# Fitting a helical minibinder to a Methylococcaceae host attachment protein

This site on the host attachment protein from Methylococcaceae posed a mixed chemical problem. Hydrophobic side chains on strands and loops lay beside positive charges and exposed backbone, so a binder had to cover the greasy surface without stranding the polar groups.

Target sequence: MFKTWVVAAESSRARIFAIDNRLNPLKEIDDLVHAEGRAKEQDLTSDRPGRMLNSSTEGRHDYEKPQDAKQHEAQVFAKRVADRLEQARVNGDCLSLILIAAPEFLGLLRQALSGPTAKLVSKTLDKNLVQKTEQEIRSYIFS

Starting binder, 85 residues: SLEELLRRFERLVIRFRMGDESVLEETKKLLEEFVEYIRREKPEAYEKLKDKIKELEEMYPKIKDKEQMWDFFMLFEEIYILAQQ

Structure prediction before any mutation:
């Protein structure tokens, strides 16, 4: 059977499923959470002012913009997800990938994938389905 | 055998994903062999699956990219599994 993995991801969480075939439900095999990204996102929305010590390249700000820190943590998490998928490819656990993420994170994930792992991508859905049930995710894949 | 046809199609899906669009002609031949095998060797399965087989045949000319090829393969595999029962 053709081993296919499904990654439903956002900037701080990725759920990974295996598809055996079109008749069987998806089997969740991993659930990756980036706690640092969630903590920084909460800080960016809190009343507590953020203290940023980074110099700006233009000298316009004495602090790091909250969007730059959020983007950095999303890039870190995308790399972690990509490394997990690379391990699956190398181990022969995965022969095909479906990537499901909103466009911004999908782009980060694609950039983080190695060439050989990126070639496994057979389908993409540019939606954030991380909080959906297995049955709902499956319905988006096969609709 | 049906298993041999499935293995052949798995290889075509990989080649198509790698950019080899010449596989579409081979896919048509493989589809024809698959349907004929089921009709000849598994006539009761053919009758139960004829709507799904028609759906598969209607998908073939619409294949333009790797996502449509993957969708086609998944239906092909479903029919394979059901025909083996």
């Amino acid at each position: 059977m053709f081993k296919t993995w499904v990654v439903a991801a956002e900037s701080s969480r990725a759920r990974i499923f295996a598809i055996d075939n079109r008749l069987n439900p998806l089997k969740e095999i991993d659930d990756l959470v980036h706690a640092e990204g969630r903590a920084k996102e909460q800080d960016l929305t809190s009343d507590r002012p953020g203290r940023m010590l980074n110099s700006s390249t233009e000298g316009r700000h004495d602090y790091e913009k909250p969007q730059d820190a959020k983007q950095h943590e999303a890039q870190v998490f995308a790399k972690r997800v990509a490394d997990r998928l690379e391990q699956a490819r190398v181990n022969g656990d995965c022969l095909s990938l479906i990537l499901i993420a909103a466009p911004e994170f999908l782009g980060l994930l694609r950039q983080a994938l190695s060439g050989p792992t990126a070639k496994l991508v057979s389908k993409t859905l540019d939606k954030n389905l991380v909080q959906k049930t297995e049955q709902e995710i499956r319905s988006y894949i096969f609709s | 055998s049906l298993e041999e046809l499935l293995r052949r199609f798995e290889r075509l899906v990989i080649r198509f994903r790698m950019g080899d669009e010449s596989v579409l002609e081979e896919t048509k031949k493989l589809l024809e062999e698959f349907v004929e095998y089921i009709r000849r060797e598994k006539p009761e399965a053919y009758e139960k699956l004829k709507d799904k087989i028609k759906e598969l045949e209607e998908m073939y000319p619409k294949i333009k990219d790797k996502e449509q090829m993957w969708d086609f393969f998944m239906l092909f595999e479903e029919i394979y599994i059901l025909a083996q029962q």

All structures and binding effects described here were inferred by computation, and none was observed experimentally.

Initially, binder helix 4 lay across the target's strands and its loop from Asn21 to Leu23, while helix 1 met target Phe2 and the region around Lys119. Each step made substitutions in the current lead, meaning the best binder so far.

## Step 1: E67Q+L75I+E77Q+E78L

On helix 4, Glu67 touched target Lys123 and Thr124, Glu77 met target Met1, and Glu78 formed a salt bridge with target Arg22, which Leu75 grazed. The predicted interface was far worse than the starting design's. No reliable pose emerged. Removing three acids beside a basic surface may have been costly.

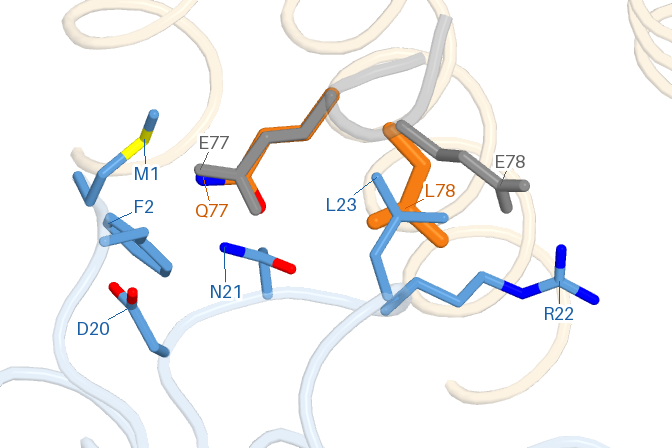
E77Q+E78L laid onto the earlier pose near target Met1, Arg22 and Leu23, with old side chains gray, new ones orange and target residues blue. The close-ups each come from a single predicted structure, whose polar contacts are dashed; only those that persist from model to model count as bonds in the text.

## Step 2: D71P+L75F+E77D+L82I

Binder Asp71 paired with target Lys123, while Leu75, Glu77 and Leu82 reached the target's Arg22, Met1 and Leu23, respectively. In this variant, modelled binding was much weaker than in the current lead. The binder could not be placed with confidence. Proline removed a charge partner and probably also disturbed helix 4.

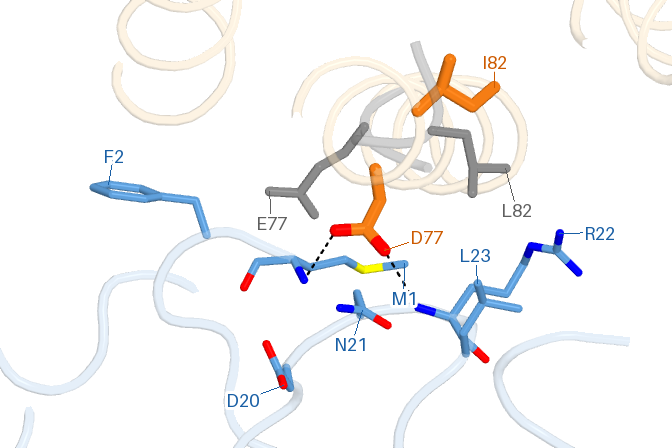
E77D+L82I near target Met1, Phe2 and Leu23.

## Step 3: V13E+W70S

Binder Val13 rested on target Phe2, and Trp70 nestled among the target's Thr4, Ile19, Ile98, Ile141 and Phe142. These substitutions sharply reduced predicted affinity. The geometry was unresolved, but either a charge beside Phe2 or the loss of the large indole could have spoiled hydrophobic packing.

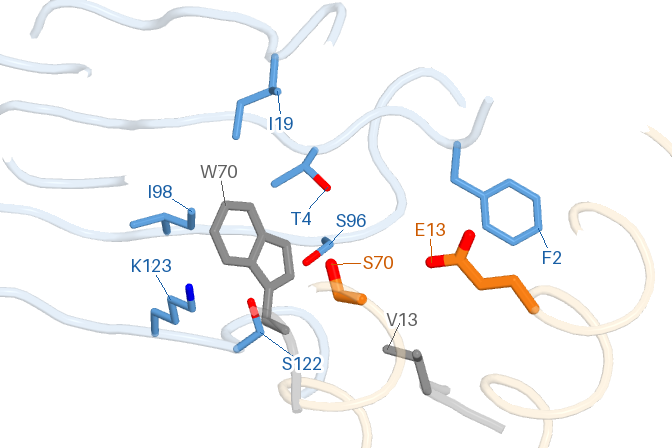
V13E+W70S with target Phe2, Thr4, Ile19 and Ile98.

## Step 4: M18F+L82E

Met18 on helix 1 lay against target Lys119, and Leu82 on helix 4 against target Leu23. The computed result was a large loss of binding, with no dependable pose. Glutamate would be a poor neighbour for leucine, although the new ring may also have fitted badly.

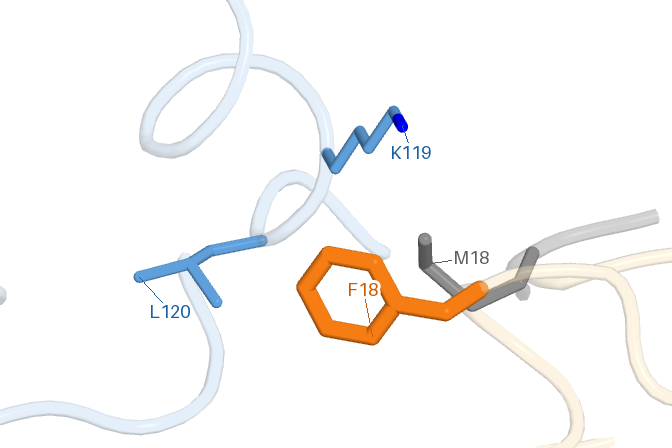
M18F beside target Lys119 and Leu120.

## Step 5: F73I+L75E+E77N+L82F

Binder Phe73 and Glu77 covered the target's Phe2 and Met1, while Leu75 brushed target Arg22 and Leu82 met target Leu23. The modelled interface fell far below that of the current lead. Without a trustworthy pose, the contacts offered no explanation.

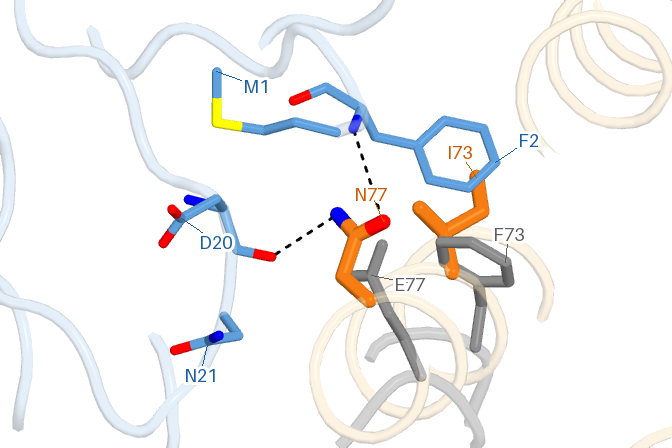
F73I+E77N near target Met1, Phe2 and Asn21.

## Step 6: E10D+K66R+F73Y+E77P

Binder Glu10 and Phe73 touched target Phe2, Glu77 touched target Met1, and Lys66 hydrogen-bonded to the backbone of target Val121. The variant was predicted to hold the target much more weakly. Its placement was uncertain, and a proline within helix 4 was again a plausible culprit.

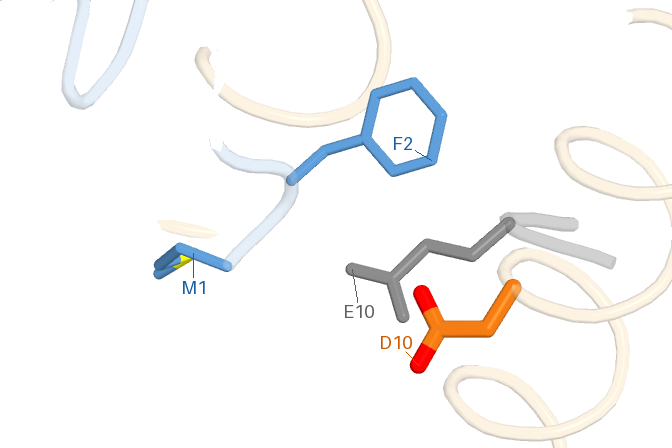
E10D laid onto the earlier pose beside target Met1 and Phe2.

## Step 7: R17Q+M18Q+F73L+M74F

Binder Arg17 hydrogen-bonded to the target's Ser122 and its backbone at Leu95 and Lys119. Met18 leaned on target Lys119, Phe73 on target Phe2, and Met74 on the target's Asn21, Arg22 and Phe142. Together the substitutions greatly enhanced predicted affinity, and all four were carried forward.

Gln17 kept the bonds to target Leu95 and Ser122, Gln18 only grazed target Lys119, and Leu73 still covered target Phe2. Phe74 retained methionine's partners and added target Ile19. Nearby, binder Trp70 gained a hydrogen bond to target Thr4, Glu67 made a backbone-to-backbone bond with target Ser122, and Lys66 switched to the backbone of target Lys119. The rigid ring at 74 may have seated the helix better, though no substitution was tested alone.

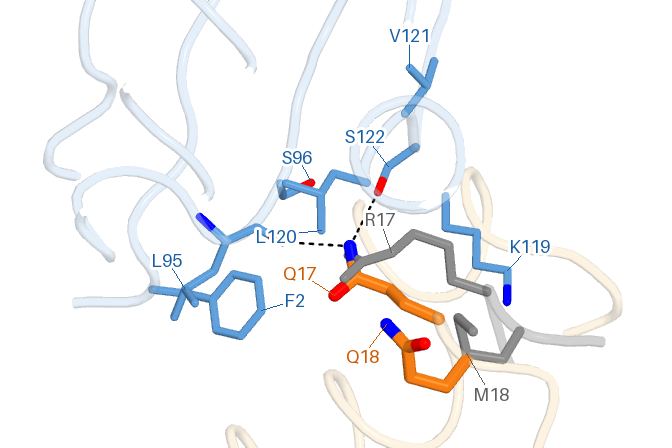
R17Q+M18Q with target Leu95, Lys119 and Ser122.

## Step 8: L6V+E67N+E77M+I81Y

Binder Leu6, Glu77 and Ile81 surrounded target Met1, Glu77 also bonded to the backbone of target Phe2, and Glu67 met the target's Ser122 and Lys123. Predicted binding showed a large loss relative to the current lead. The pose shifted, leaving Val6 and Tyr81 without steady partners, Met77 on target Phe2 and Asn67 just reaching target Phe142. Losing the grip around Met1 probably contributed.

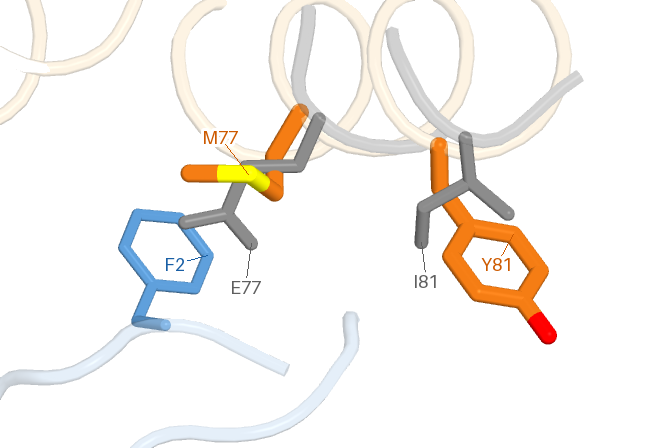
E77M+I81Y near target Phe2, with the old binder laid onto the new pose.

## Step 9: V13L+E67Q+W70Y+I81W

Binder Val13 touched target Phe2, Glu67 bonded to target Ser122, Trp70 covered the patch around target Ile98, and Ile81 met the target's Met1, Asn21 and Leu23. The computed interface was far poorer than the current lead's, and no convincing pose was found. Tyrosine may have covered less of the patch, while the enlarged residues at 13 and 81 risked crowding.

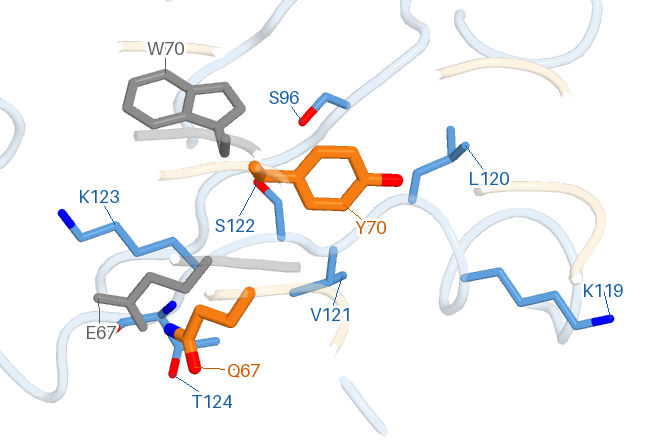
E67Q+W70Y near target Ser96, Ser122 and Lys123.

## Step 10: Q17M+E67M+L73V+E78D

Binder Gln17 and Glu67 both bonded to target Ser122, Leu73 covered target Phe2, and Glu78 paired with target Arg22. Expected binding was far weaker than in the current lead, with the arrangement left undefined. Methionine could not replace glutamine's hydrogen bonds, and the shorter side chains at 73 and 78 may have missed their partners.

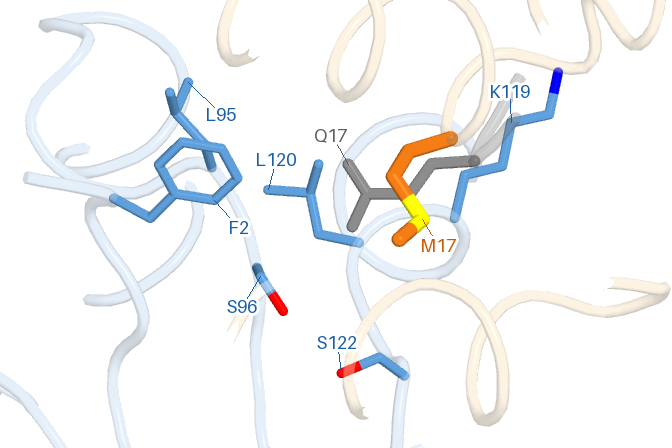
Q17M near target Leu95, Ser96 and Ser122.

## Step 11: K66S+F74V+L75D+E78I

Binder Lys66 bonded to the backbone of target Lys119, Phe74 lay on the target's Ile19 and Phe142, and Leu75 and Glu78 adjoined target Arg22. These substitutions severely reduced predicted affinity. No pose was credible. Besides removing a ring and a salt bridge, they introduced two beta-branched residues, which may have weakened the helix.

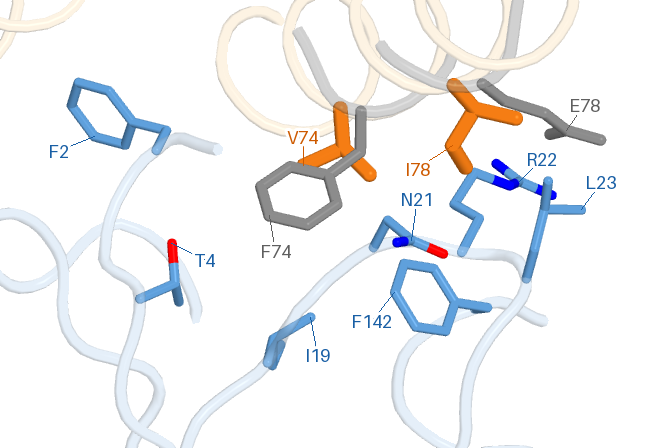
F74V+E78I laid onto the earlier pose near target Ile19, Arg22 and Phe142.

## Step 12: D51G+E67S

Asp51 on helix 3 had no lasting target contact, whereas Glu67 lay against target Lys123 and shared a backbone bond with target Ser122. The computed result was a gain in binding, and the pair entered the current lead.

Ser67 preserved the backbone bond and hydrogen-bonded to target Lys123, so a small polar residue may suit this close approach to the strand. A contribution from Gly51 could not be excluded. The gain came even though binder Lys52 moved near the like-charged target Arg22.

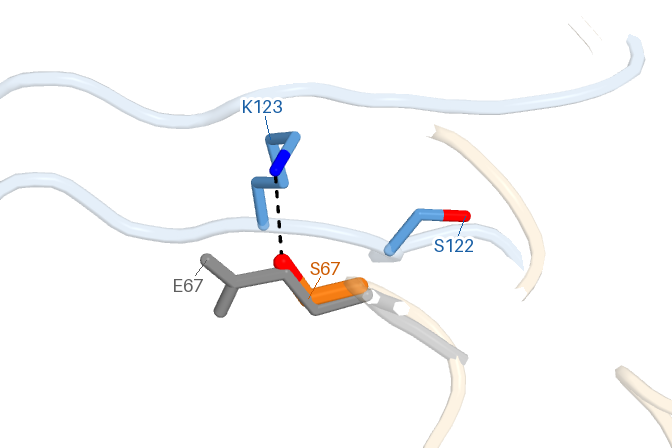
E67S with target Ser122 and Lys123.

## Step 13: K66S+L73W+E77F+Y80L

Binder Lys66 contacted the target's Lys119 and Ser122, Leu73 met target Phe2, and Glu77 and Tyr80 flanked target Met1. The predicted interface was much worse than the current lead's. Ser66 bonded to the backbone of target Ser122, and both new rings reached target Phe2, but binder Glu10 and Ile14 lost that residue and Leu80 found no steady partner. The added bulk may have displaced helix 1 from its usual contacts.

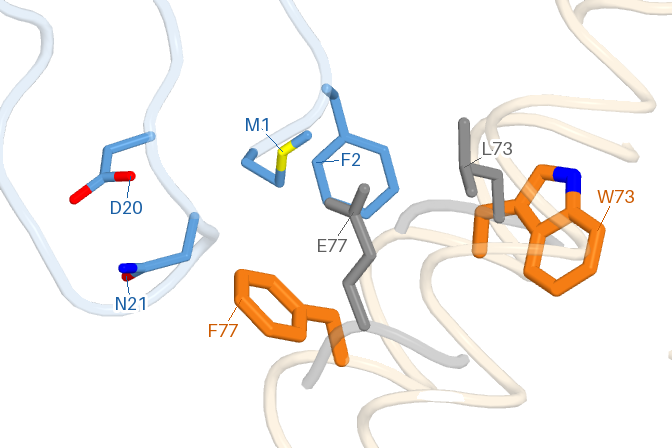
L73W+E77F with target Met1, Phe2 and Asn21.

## Step 14: W70Q+Y80I

Binder Trp70 covered the target's hydrophobic patch and bonded to its Thr4, while Tyr80 rested on target Met1. Modelled binding was weaker than in the current lead. Gln70 hydrogen-bonded to the target's Ser96 and Ser122, and Ile80 made no persistent contact. The new polar bonds perhaps compensated in part for the lost aromatic packing.

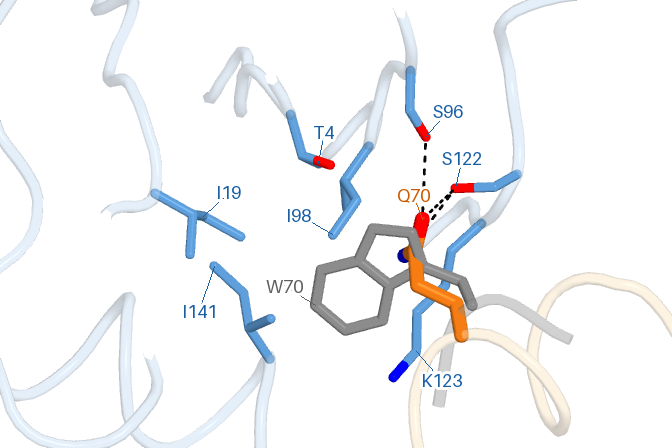
W70Q among target Thr4, Ser96, Ile98 and Ser122.

## Step 15: Q17I+W70Y+D71W+E77R

Binder Gln17 and Glu77 bonded to the target backbone at Leu95 and Phe2, Trp70 occupied the hydrophobic patch, and Asp71 paired with target Lys123. The substitutions greatly lowered expected affinity and left no reliable pose. Removing several polar partners while adding positive charge near a basic surface was a likely cause.

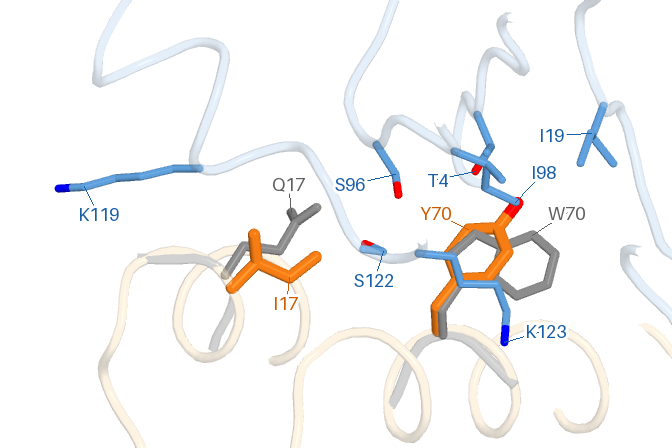
Q17I+W70Y laid onto the earlier pose near target Thr4, Ile98 and Ser122.

## Step 16: S67N+E78D

Binder Ser67 bonded to the target's Ser122 and Lys123, and Glu78 lay along the target's Arg22 and Leu23, forming its salt bridge. The prediction was a large loss of binding, with uncertain placement. Since charge was unchanged, geometry probably mattered: aspartate may have been too short, or asparagine poorly shaped for the strand.

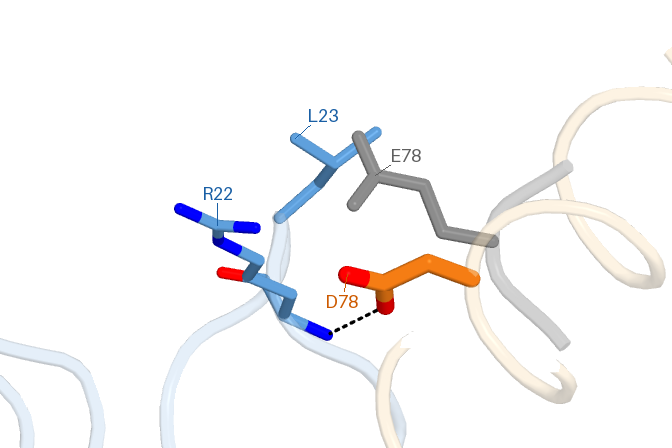
E78D beside target Arg22 and Leu23.

## Step 17: L6F+E10Q+I14W+F74Y

Binder Leu6 touched target Met1, Glu10 and Ile14 touched target Phe2, and Phe74 met the target's Ile19, Asn21 and Phe142. The modelled interface was far inferior to the current lead's.

Tyr74 made broader contacts, including a hydrogen bond to target Thr4. However, Phe6 and Gln10 both sat on target Met1, Trp14 had no steady partner, and binder Gln17 and Glu77 lost their previous bonds to the target backbone. Rearrangement along helix 1 may have outweighed anything the tyrosine offered.

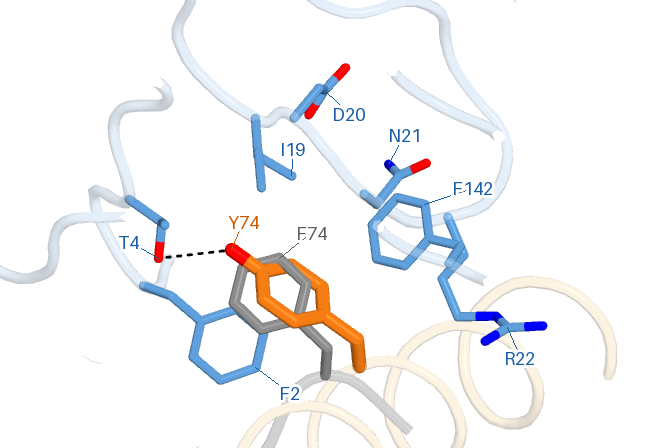
F74Y with target Phe2, Thr4, Ile19 and Phe142.

## Step 18: E10D+I14M

Glu10 and Ile14, a turn apart on helix 1, both pressed against target Phe2. In this variant, predicted binding was much weaker than in the current lead. Asp10 met target Met1 instead, Met14 made no lasting contact, and binder Gln17 moved its hydrogen bond from the target's Leu95 backbone to that of Phe2. Even conservative changes apparently disturbed the seat for that ring.

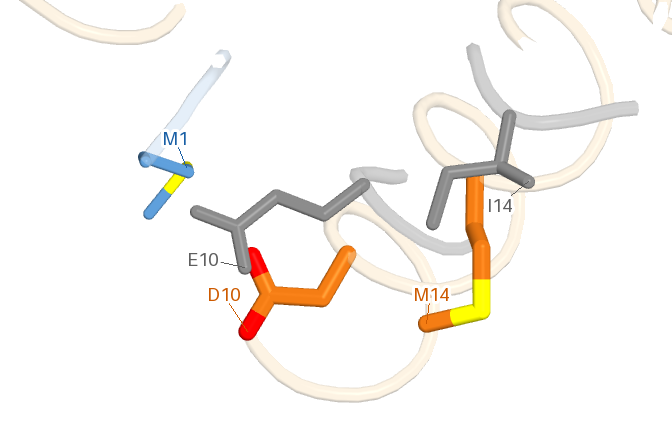
E10D+I14M near target Met1, with the old binder laid onto the new pose.

## The final design and the target's preferences

The best design came from step 12 and carried R17Q+M18Q+D51G+E67S+F73L+M74F. Its interface was confidently modelled, and its predicted binding was far better than that of the starting design.

Final sequence: SLEELLRRFERLVIRFQQGDESVLEETKKLLEEFVEYIRREKPEAYEKLKGKIKELEEMYPKIKDKSQMWDFLFLFEEIYILAQQ

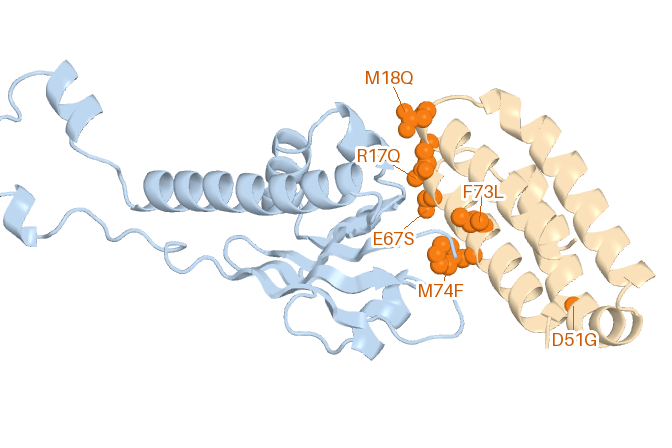
The whole final complex, with the target pale blue, the binder pale orange and side chains that differ from the start as orange spheres.

The predictions favored an aromatic centre on helix 4, with Trp70 over the target's Ile19, Ile98 and Phe142 and bonded to its Thr4, and Phe74 alongside. Around target Phe2 they favored the aliphatic binder residues Val13, Ile14 and Leu73, together with Glu10. Binder Leu6, Glu77, Tyr80 and Ile81 enclosed target Met1, and the nonpolar Ile81 and Leu82 covered target Leu23.

At the rim, the preferred binder offered the acids Asp71 and Glu78 to the target's Lys123 and Arg22, and used Gln17, Lys66 and a small Ser67 to hydrogen-bond with exposed target backbone.

Because substitutions always came in groups, each individual preference remains an inference. Taken together, the predictions argued against prolines in helix 4, shrinking the central aromatics, removing or shortening the rim acids, and crowding the target's Met1 and Phe2 with larger rings.